Client: My target is ThiS, a thiamine biosynthesis protein from Bacteroidota. Its sequence is: MEVLVNNKLYAVQQGITIAALLQFIQLSAQKGIAIAVNNQVVPKNNWDQQPLQHADSITIIRATQGG

My starting binder is an antibody Fv: VH: QVQLQQSGPRLVRPSQTLSLTCAISGDSITSTKVQWSWIRQSPSRGLEWLGRTVYIGEWMNDYAVSVKSRITVNPDTSRNQFTLQLNSVTPEDTALYYCARLRVASYSDPNSREYWGQGTLVTVSS VL: QSALTQPASVSGSPGQSITISCTGTSSDVGEFDFVSWYQQHPDKAPKVLLYEVSKRPSGVSSRFSGSKSGNTASLTISGLQAEDQADYHCSSLDLQLGLVFGGGTKLTVL

A model of the two together, with the target as the first chain:
Amino acid sequence: MEVLVNNKLYAVQQGITIAALLQFIQLSAQKGIAIAVNNQVVPKNNWDQQPLQHADSITIIRATQGG
Amino acid sequence: QVQLQQSGPRLVRPSQTLSLTCAISGDSITSTKVQWSWIRQSPSRGLEWLGRTVYIGEWMNDYAVSVKSRITVNPDTSRNQFTLQLNSVTPEDTALYYCARLRVASYSDPNSREYWGQGTLVTVSS
Amino acid sequence: QSALTQPASVSGSPGQSITISCTGTSSDVGEFDFVSWYQQHPDKAPKVLLYEVSKRPSGVSSRFSGSKSGNTASLTISGLQAEDQADYHCSSLDLQLGLVFGGGTKLTVL
């Protein structure tokens, strides 16, 4: 299946999780990122459980530092 | 000790396919949190990442836009190696080609060390 | 054109400190902390000196340090030694382009 990540098309396994996608694109260790799927923010606690679907649009946002 | 040993031809004619092999010892190609990459270097372009394969429970590939239409990177788990196939080469593909094990995450993981092959100078000419 | 901009050359004398810059954009150097620095001696493969902007792998001298401000990362080499004469490359992650490199900097130790 294919998904968009910040407008780049990726061919990925059916049902890949957000956590696995982040590992693939090298962001799993980065602090201060937020993930939205189809414009809905997904809490970090759900990343390793949230499967993606064909044509999902994933937005990776550098979160503004808390404060 | 992890070692990456490259093999393949040093001379390729224009329009042919460049094929290189990177054999891995001291590590498994299915190691997590690493990527298996091909990088080339030329005087005119410097270091240029070409593509990678990553094992995350399955194999996934990612390729540089400049070569995406011509490149394939294939893992071979039975031989513990990965290959580069670059189709339809031109003299602009003349370069020193490296394979590398690069990190995907850097969480103090002992497998986060980078290893590079010895390099293979490939000339594309008639 | 390289995606990241480095000076073509720098020079220094033994014992001095020198700094090599690596300038990208908000979409690569600025967006994430995934800048790496590589040292490459003639006829050798690149060797990673720093990753994640400022982290040193084991076995790399503390004379090598790194920082980032905005869209510019910096490699600093203190106590310059003759064996530091080499090419230095920066790299970063760009989510659109993948792994991108600077054009390289030749360091001469005089």
């Amino acid at each position: 299946m294919e998904v968009l990540v910040n407008n780049k098309l990726y061919a990925v396994q059916q049902g890949i999780t957000i956590a696995a996608l982040l590992q693939f694109i090298q962001l799993s260790a980065q602090k201060g990122i937020a993930i939205a799927v189809n414009n809905q923010v997904v809490p970090k606690n759900n990343w390793d459980q949230q499967p993606l679907q064909h044509a999902d649009s994933i937005t990776i946002i550098r979160a503004t530092q808390g404060g | 000790q992890v070692q990456l040993q490259q093999s393949g031809p040093r001379l390729v004619r224009p329009s042919q396919t460049l094929s290189l092999t990177c054999a891995i010892s001291g590590d498994s190609i299915t190691s997590t949190k690493v990527q298996w990459s091909w990088i080339r270097q030329s005087p005119s372009r410097g270091l240029e990442w070409l593509g990678r394969t990553v094992y995350i429970g399955e194999w996934m590939n990612d390729y540089a836009v400049s070569v995406k239409s011509r490149i394939t990177v294939n893992p071979d788990t039975s031989r513990n190696q990965f290959t580069l196939q670059l189709n339809s080469v031109t003299p602009e593909d003349t370069a020193l080609y490296y394979c590398a094990r690069l990190r995907v995450a850097s969480y103090s993981d002992p497998n986060s060390r980078e290893y590079w092959g010895q390099g293979t100078l490939v000339t594309v000419s008639s | 054109q390289s995606a990241l901009t480095q000076p073509a050359s720098v020079s220094g004398s033994p014992g001095q400190s020198i700094t090599i810059s690596c300038t990208g954009t908000s979409s690569d150097v600025g967006e994430f902390d995934f800048v790496s620095w590589y040292q490459q001696h003639p006829d050798k493969a690149p060797k990673v000196l720093l990753y994640e902007v400022s982290k040193r792998p084991s076995g790399v001298s503390s004379r090598f340090s790194g920082s980032k401000s905005g869209n510019t990362a910096s490699l600093t080499i203190s106590g310059l030694q003759a064996e530091d004469q080499a090419d230095y490359h920066c790299s970063s992650l760009d989510l659109q382009l993948g792994l991108v490199f600077g054009g390289g900097t030749k360091l001469t130790v005089l």

Where does it sit?

Consultant: Against a helix, the loops around it and the neighboring strands. All structures and binding outcomes here come from computation, with nothing measured. Numbering is sequential along each chain. Binder residues carry VH or VL, and all others belong to the target. Each mutant is made from the best design so far, the reference, and compared with it.

Client: Is VH Val54→Phe/VH Asn61→Phe/VH Tyr107→Ile predicted to bind more strongly?

Consultant: No, it is predicted to bind more weakly. In the reference, VH Val54 rests on Phe24, VH Asn61 grazes it, and VH Tyr107 covers Ser28 and Ala29. The mutant has no reliable placement, so crowding near Phe24 and lost loop coverage are only possibilities.

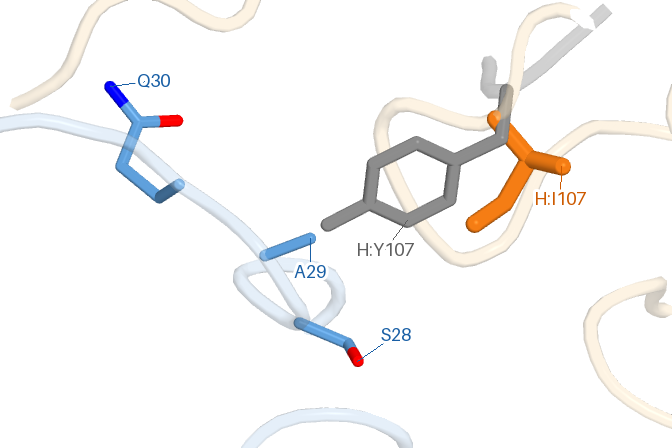
VH Tyr107→Ile beside Ser28, Ala29 and Gln30, with the old side chain gray, the new one orange and target residues blue. Only one of the repeated predictions is pictured each time, with dashes for its possible hydrogen bonds; only those that persist from model to model count as bonds in the text.

Client: True or false: VL Leu93→His binds less tightly than the reference.

Consultant: False; predicted binding is roughly equal, so the reference stays. Histidine keeps this CDR-L3 position against Gln26 and adds a hydrogen bond to the Ile25 backbone, while VL Gln96 gains a backbone bond to Lys8. The cost of burying a polar ring may offset those gains.

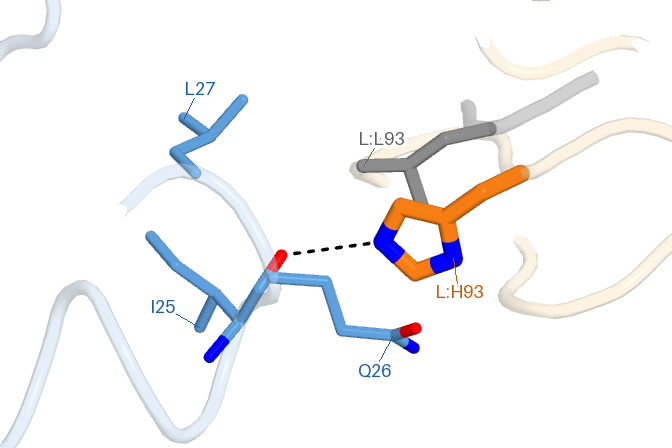
VL Leu93→His with Ile25, Gln26 and Leu27.

Client: What happens to affinity with VH Ile56→Met?

Consultant: Predicted affinity rises sharply, and this becomes the reference. Isoleucine at this CDR-H2 position touches Ala20 and Gln23 on the helix; methionine keeps both and reaches Phe24. Its longer, unbranched chain probably follows the helix surface better, even though VH Asp62 loses its packing against Phe24 and VH Val104 eases away from Gln26.

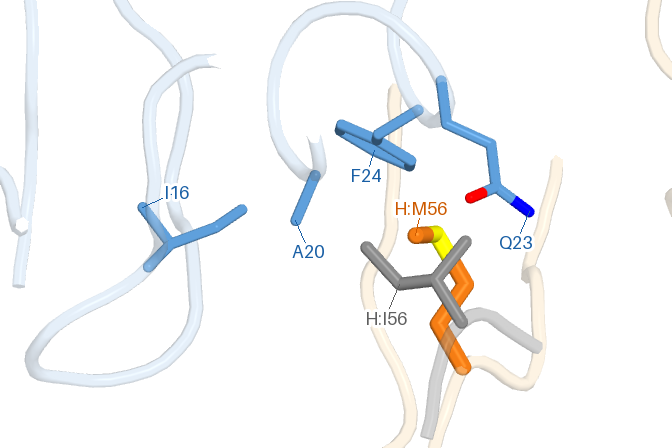
VH Ile56→Met among Ile16, Ala20, Gln23 and Phe24.

Client: Following VH Met60→Ile, how does the binder compare?

Consultant: It is predicted to bind far worse. The methionine lies across a hydrophobic patch of Val12, Ile16 and Phe24. No dependable structure emerges for the mutant, but shorter, branched isoleucine may be unable to span that patch.

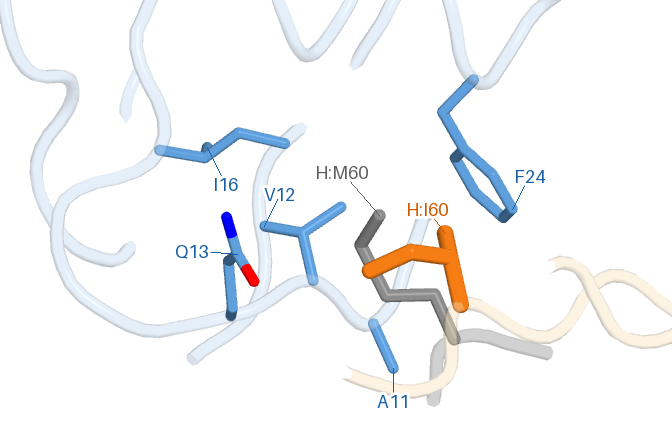
VH Met60→Ile overlaid on the reference pose, near Val12, Ile16 and Phe24.

Client: Does VH Val104→Leu/VH Arg113→Phe/VL Phe34→Tyr make a better or a worse binder?

Consultant: A better one, by prediction, and all three mutations join the reference. VH Leu104 settles against Gln26, which valine only brushes. VL Tyr34 keeps the Gln30 contact and trades packing against Leu27 for a hydrogen bond to the Gln26 backbone, plausibly through its added hydroxyl. Neither residue at VH 113 steadily touches the target. Nearby, VH Ser106 gains contact with Gln26 and Ser28, and VH Tyr107 hydrogen-bonds to Gln23. No single mutation can take the credit.

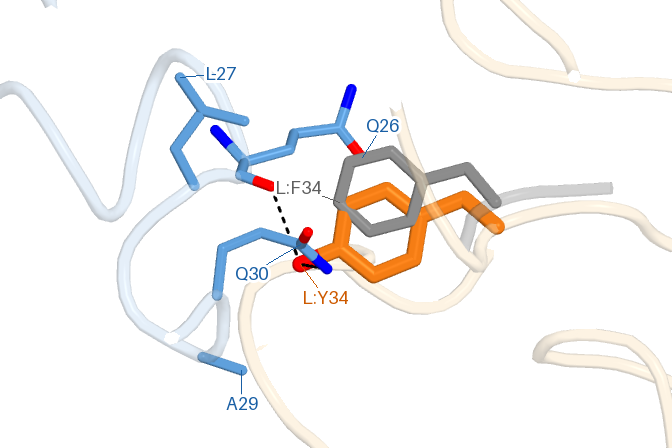
VL Phe34→Tyr with Gln26, Leu27 and Gln30.

Client: What's VH Gln35→Asn/VL Leu93→Phe/VL Gln96→Ser likely to do to binding?

Consultant: It is expected to diminish it. VH Asn35 preserves the hydrogen bond to Gln26, but short VL Ser96 loses the one to the Asn6 backbone. VL Phe93 leans on Leu27 instead of Gln26, which also loses VH Ser106. Any of these could contribute.

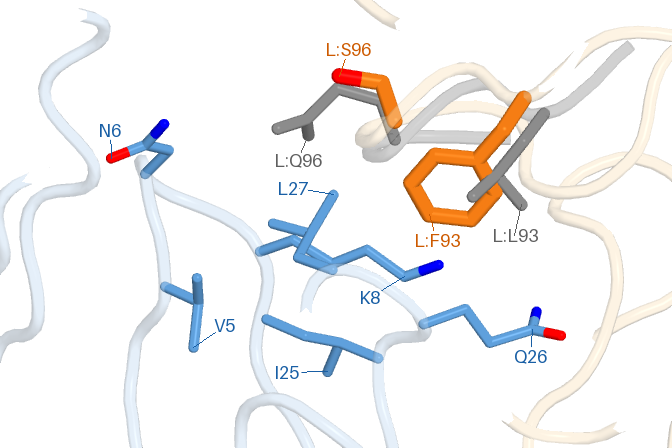
VL Leu93→Phe/VL Gln96→Ser near Asn6, Lys8, Gln26 and Leu27.

Client: Is VL Gly98→Lys predicted to bind more strongly?

Consultant: No, the prediction is much weaker binding. The glycine sits at the edge of Lys8, and the mutant cannot be placed with confidence. A side chain here may crowd the interface or strain CDR-L3, and this one also brings like charges together.

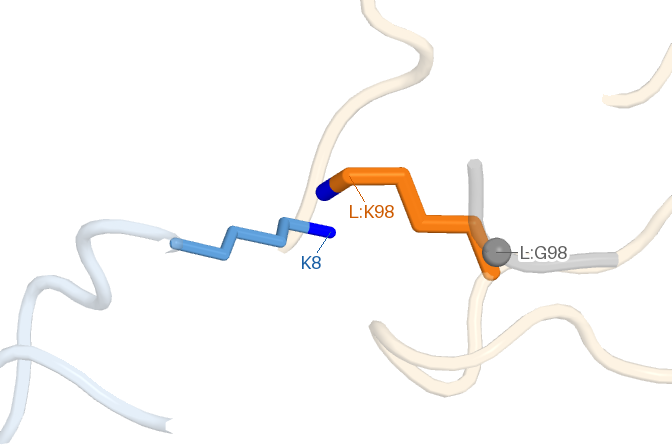
VL Gly98→Lys overlaid on the reference pose, beside Lys8.

Client: True or false: VH Gln35→Gly/VH Ser106→Asp/VL Gln96→Ile binds less tightly.

Consultant: True, according to the prediction. VH Gly35 gives up the hydrogen bond to Gln26, and VL Ile96 the one to Asn6. VH Ser106 hydrogen-bonds with Gln23 and Ser28, whereas aspartate merely rests against Ala29. New contacts elsewhere, including a backbone bond from VH Met56 to Gln13, apparently fail to make up for this polar network.

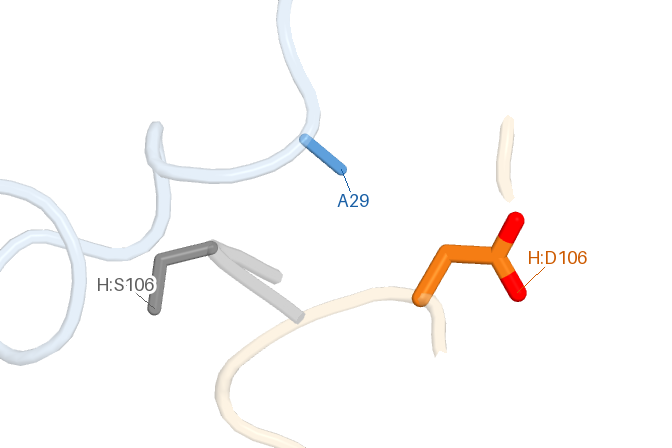
VH Ser106→Asp near Ala29, with the reference overlaid on the mutant pose.

Client: What happens to affinity with VH Met60→Leu/VH Asn61→Trp/VL Leu95→Asp?

Consultant: Computed affinity falls steeply, with no trustworthy complex to inspect. VL Leu95 normally lies against Leu27 and Ile60, unpromising neighbors for a charged aspartate. Replacing VH Met60 on its hydrophobic patch, or adding a bulky tryptophan next door, could also matter.

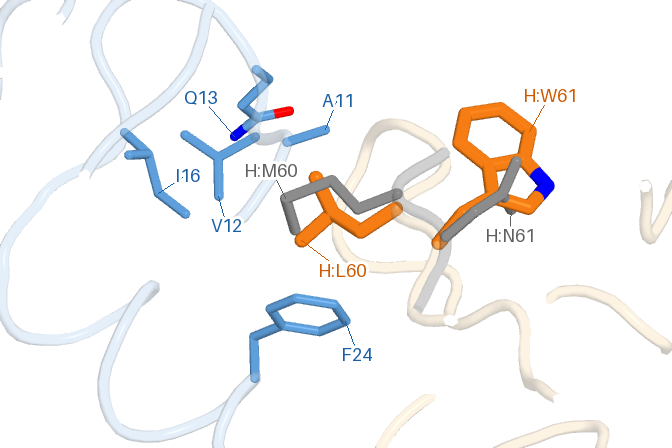
VH Met60→Leu/VH Asn61→Trp with Ala11, Val12, Ile16 and Phe24.

Client: Following VH Asn61→Phe/VH Ala105→His/VL Leu95→Tyr, how does binding compare?

Consultant: It is modelled as worse. The two VH positions keep their contacts, including the backbone bond from VH 105 to Gln26. VL Tyr95 retains Leu27 but swaps Ile60 for Arg62 and loses the backbone bond to Tyr10. VH Met60 and VH Ser106 also shed contacts, so the added bulk may shift the overall fit.

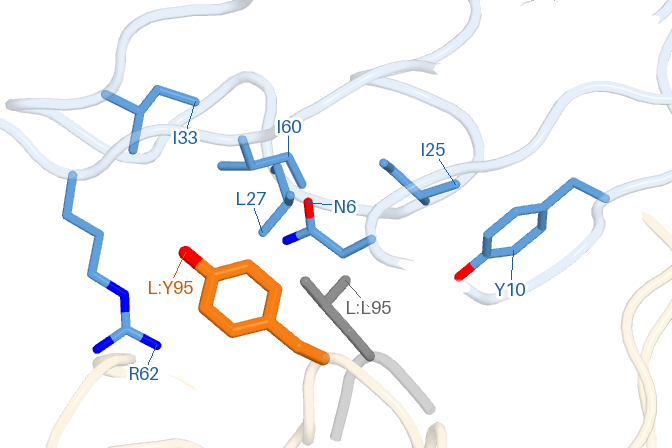
VL Leu95→Tyr among Tyr10, Leu27, Ile60 and Arg62.

Client: Does VL Leu95→Ile make a better or a worse binder?

Consultant: Neither; predicted binding stays comparable, and the reference keeps leucine. Isoleucine holds on to Leu27 while losing Ile60 and the Tyr10 bond. That suggests those two contacts are dispensable when a similar aliphatic side chain still meets Leu27.

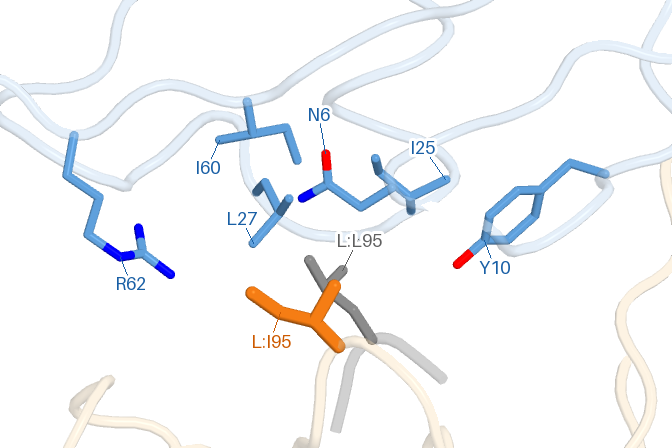
VL Leu95→Ile with Tyr10, Leu27 and Ile60.

Client: What's VL Leu93→Phe likely to do alone?

Consultant: It is expected to weaken binding. Both side chains lie against Gln26, and VL Tyr34 even gains packing and a hydrogen bond with Leu27, so the contacts don't explain the decline.

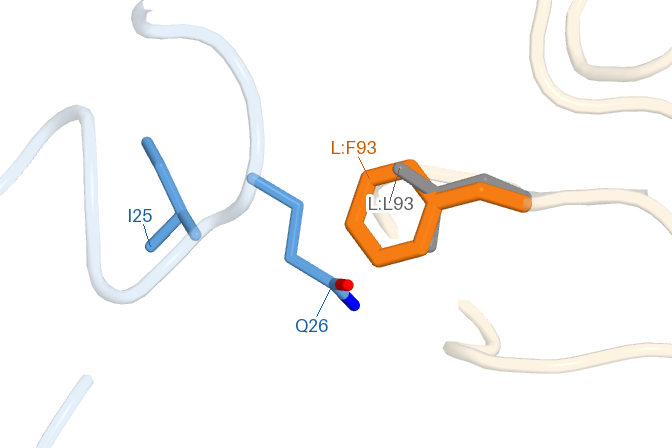
VL Leu93→Phe beside Ile25 and Gln26.

Client: Is VH Met60→Phe predicted to bind more strongly?

Consultant: No, predicted binding is far weaker. Methionine spans Val12, Gln13, Ile16 and Phe24, while the mutant's position is uncertain. Since isoleucine also fares badly, hydrophobicity alone seems insufficient, and the patch probably suits a slender, flexible chain.

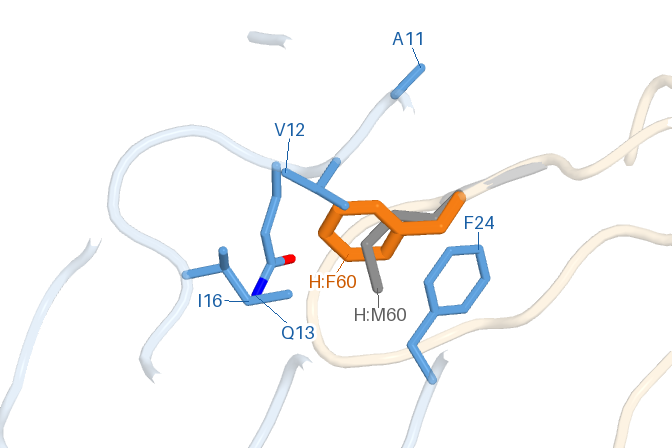
VH Met60→Phe overlaid on the reference pose, near Val12, Gln13, Ile16 and Phe24.

Client: True or false: VH Val54→Tyr/VH Met60→Tyr/VH Ala105→Leu binds less tightly.

Consultant: True, by a wide predicted margin. The mutations enlarge two residues touching Phe24 and one touching Gln26, and no convincing complex results. Losing VH Met60 is a plausible cause given the single mutants, but the other two mutations remain untested alone.

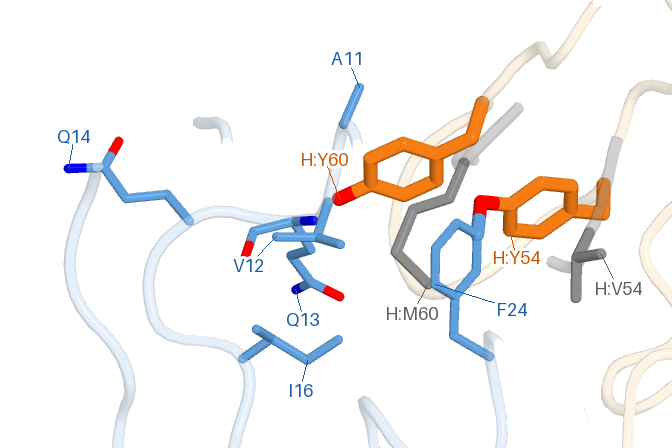
VH Val54→Tyr/VH Met60→Tyr with Val12, Ile16 and Phe24.

Client: What happens to affinity with VH Ser106→Asp/VL Leu95→Gly/VL Gly98→Phe?

Consultant: Modelled affinity drops a long way. VH Asp106 hydrogen-bonds to Ser28 but lacks serine's hold on Gln23 and Gln26, and VH Tyr107 also lets go of Gln23. VL Gly95 keeps none of leucine's steady contacts. VL Phe98 meets Lys8 and VL Leu97 reaches Ile25 and Leu27, seemingly too little to offset losses in both CDR3 loops.

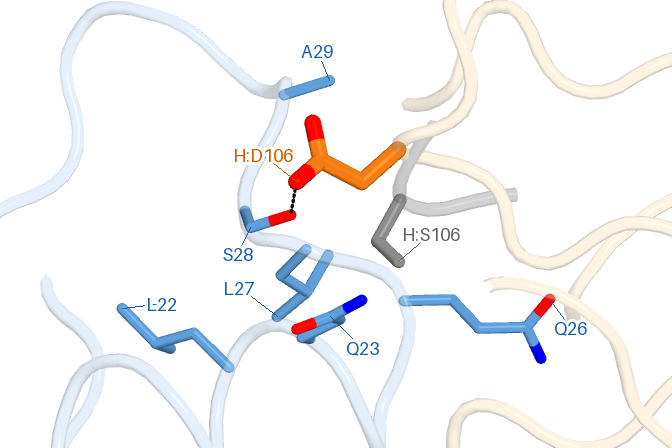
VH Ser106→Asp among Gln23, Gln26 and Ser28.

Client: Following VH Arg52→Asn/VL Leu93→Lys/VL Gln96→Tyr, how does the binder compare?

Consultant: It is predicted to bind much worse. VH Arg52 hydrogen-bonds to the Phe24 backbone and lies against Phe24 and Gln26; asparagine scarcely reaches Gln26. VL Lys93 adds hydrogen bonds to Ile25 and Gln26, VL Tyr96 exchanges the Asn6 bond for a backbone bond to Lys8, and VL Tyr34 loses its Gln26 bond. The new bonds may be poor substitutes for the old ones.

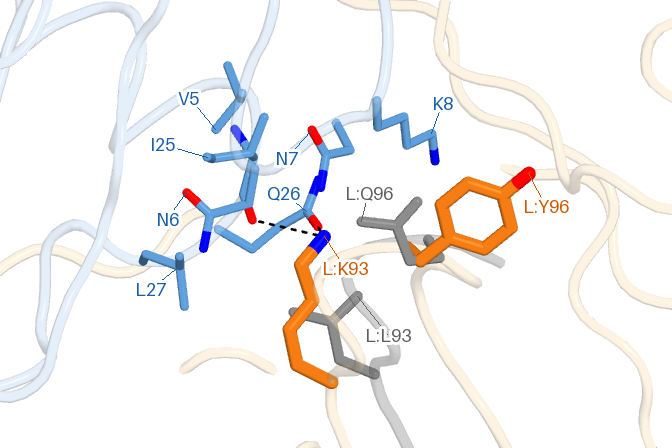
VL Leu93→Lys/VL Gln96→Tyr near Asn6, Lys8, Ile25 and Gln26.

Client: Does VH Glu58→Thr/VH Tyr107→Asn/VL Gly98→Lys make a better or a worse binder?

Consultant: A far worse one, as computed. VH Glu58 normally touches Gln13 and VH Tyr107 bonds to Gln23, but the new contacts cannot be read reliably. VL Gly98→Lys is heavily penalized alone, so this says little about the other two.

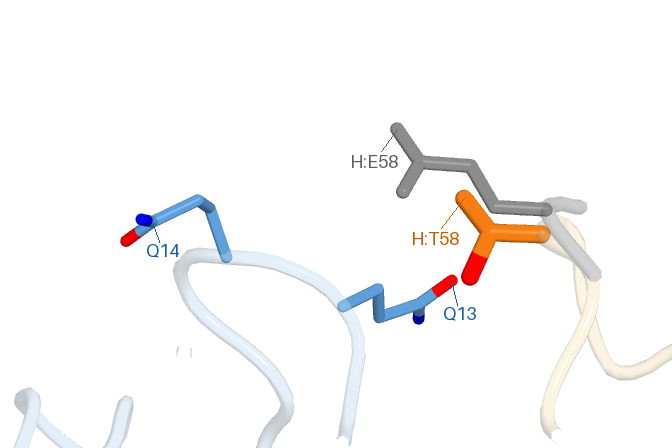
VH Glu58→Thr overlaid on the reference pose, beside Gln13 and Gln14.

Client: What's VH Arg52→Tyr likely to do to binding?

Consultant: It is expected to diminish it greatly. Arginine offers a long reach and a positive, hydrogen-donating tip to the Phe24 backbone near the helix end, where carbonyls tend to be exposed. Rigid, neutral tyrosine probably cannot match that, though there is no reliable mutant structure to confirm it.

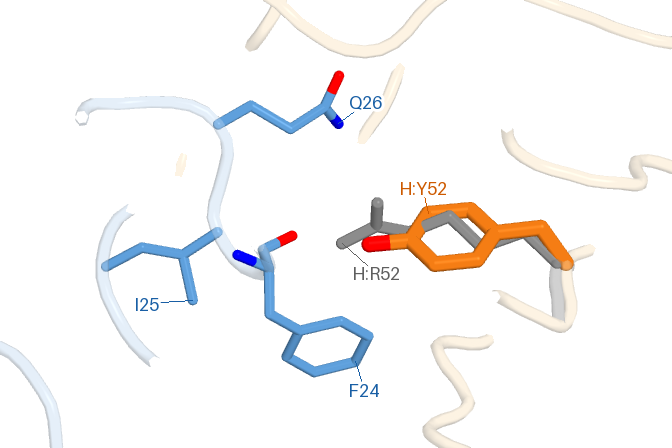
VH Arg52→Tyr overlaid on the reference pose, near Phe24, Ile25 and Gln26.

Client: Which design ranks highest overall?

Consultant: The one carrying VH Ile56→Met/VH Val104→Leu/VH Arg113→Phe/VL Phe34→Tyr. It is predicted to bind far better than the start, with moderate confidence in the modelled interface. Its sequence is: VH: QVQLQQSGPRLVRPSQTLSLTCAISGDSITSTKVQWSWIRQSPSRGLEWLGRTVYMGEWMNDYAVSVKSRITVNPDTSRNQFTLQLNSVTPEDTALYYCARLRLASYSDPNSFEYWGQGTLVTVSS VL: QSALTQPASVSGSPGQSITISCTGTSSDVGEFDYVSWYQQHPDKAPKVLLYEVSKRPSGVSSRFSGSKSGNTASLTISGLQAEDQADYHCSSLDLQLGLVFGGGTKLTVL

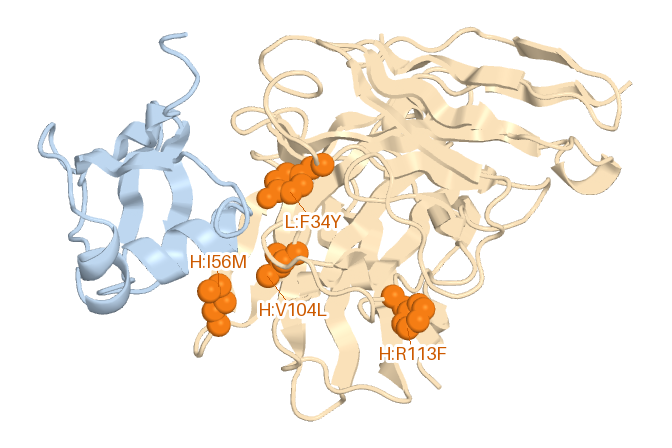
The whole final complex, with the target pale blue, the binder pale orange and side chains that differ from the start as orange spheres.

Client: So what does this target want from a binder?

Consultant: Around Phe24, the predictions favor flexible hydrophobic side chains, with methionine at both VH 56 and VH 60, plus arginine at VH 52 to bond with the helix backbone. Single mutants support all three choices.

Around Gln23, Gln26 and Ser28, they favor hydrogen bonds from VH Gln35, VH Ser106, VH Tyr107 and VL Tyr34, with VH Leu104 packed alongside, although that evidence comes from combined mutations. Leu27 suits leucine or isoleucine at VL 95, and Gln26 accepts leucine or histidine at VL 93.

They argue against branched or aromatic residues at VH 60, tyrosine at VH 52, phenylalanine at VL 93 and lysine in place of the glycine at VL 98. Aspartate at VH 106 is also suspect, though never tested alone. Extra bulk or an extra hydrogen bond is not enough by itself to improve predicted binding.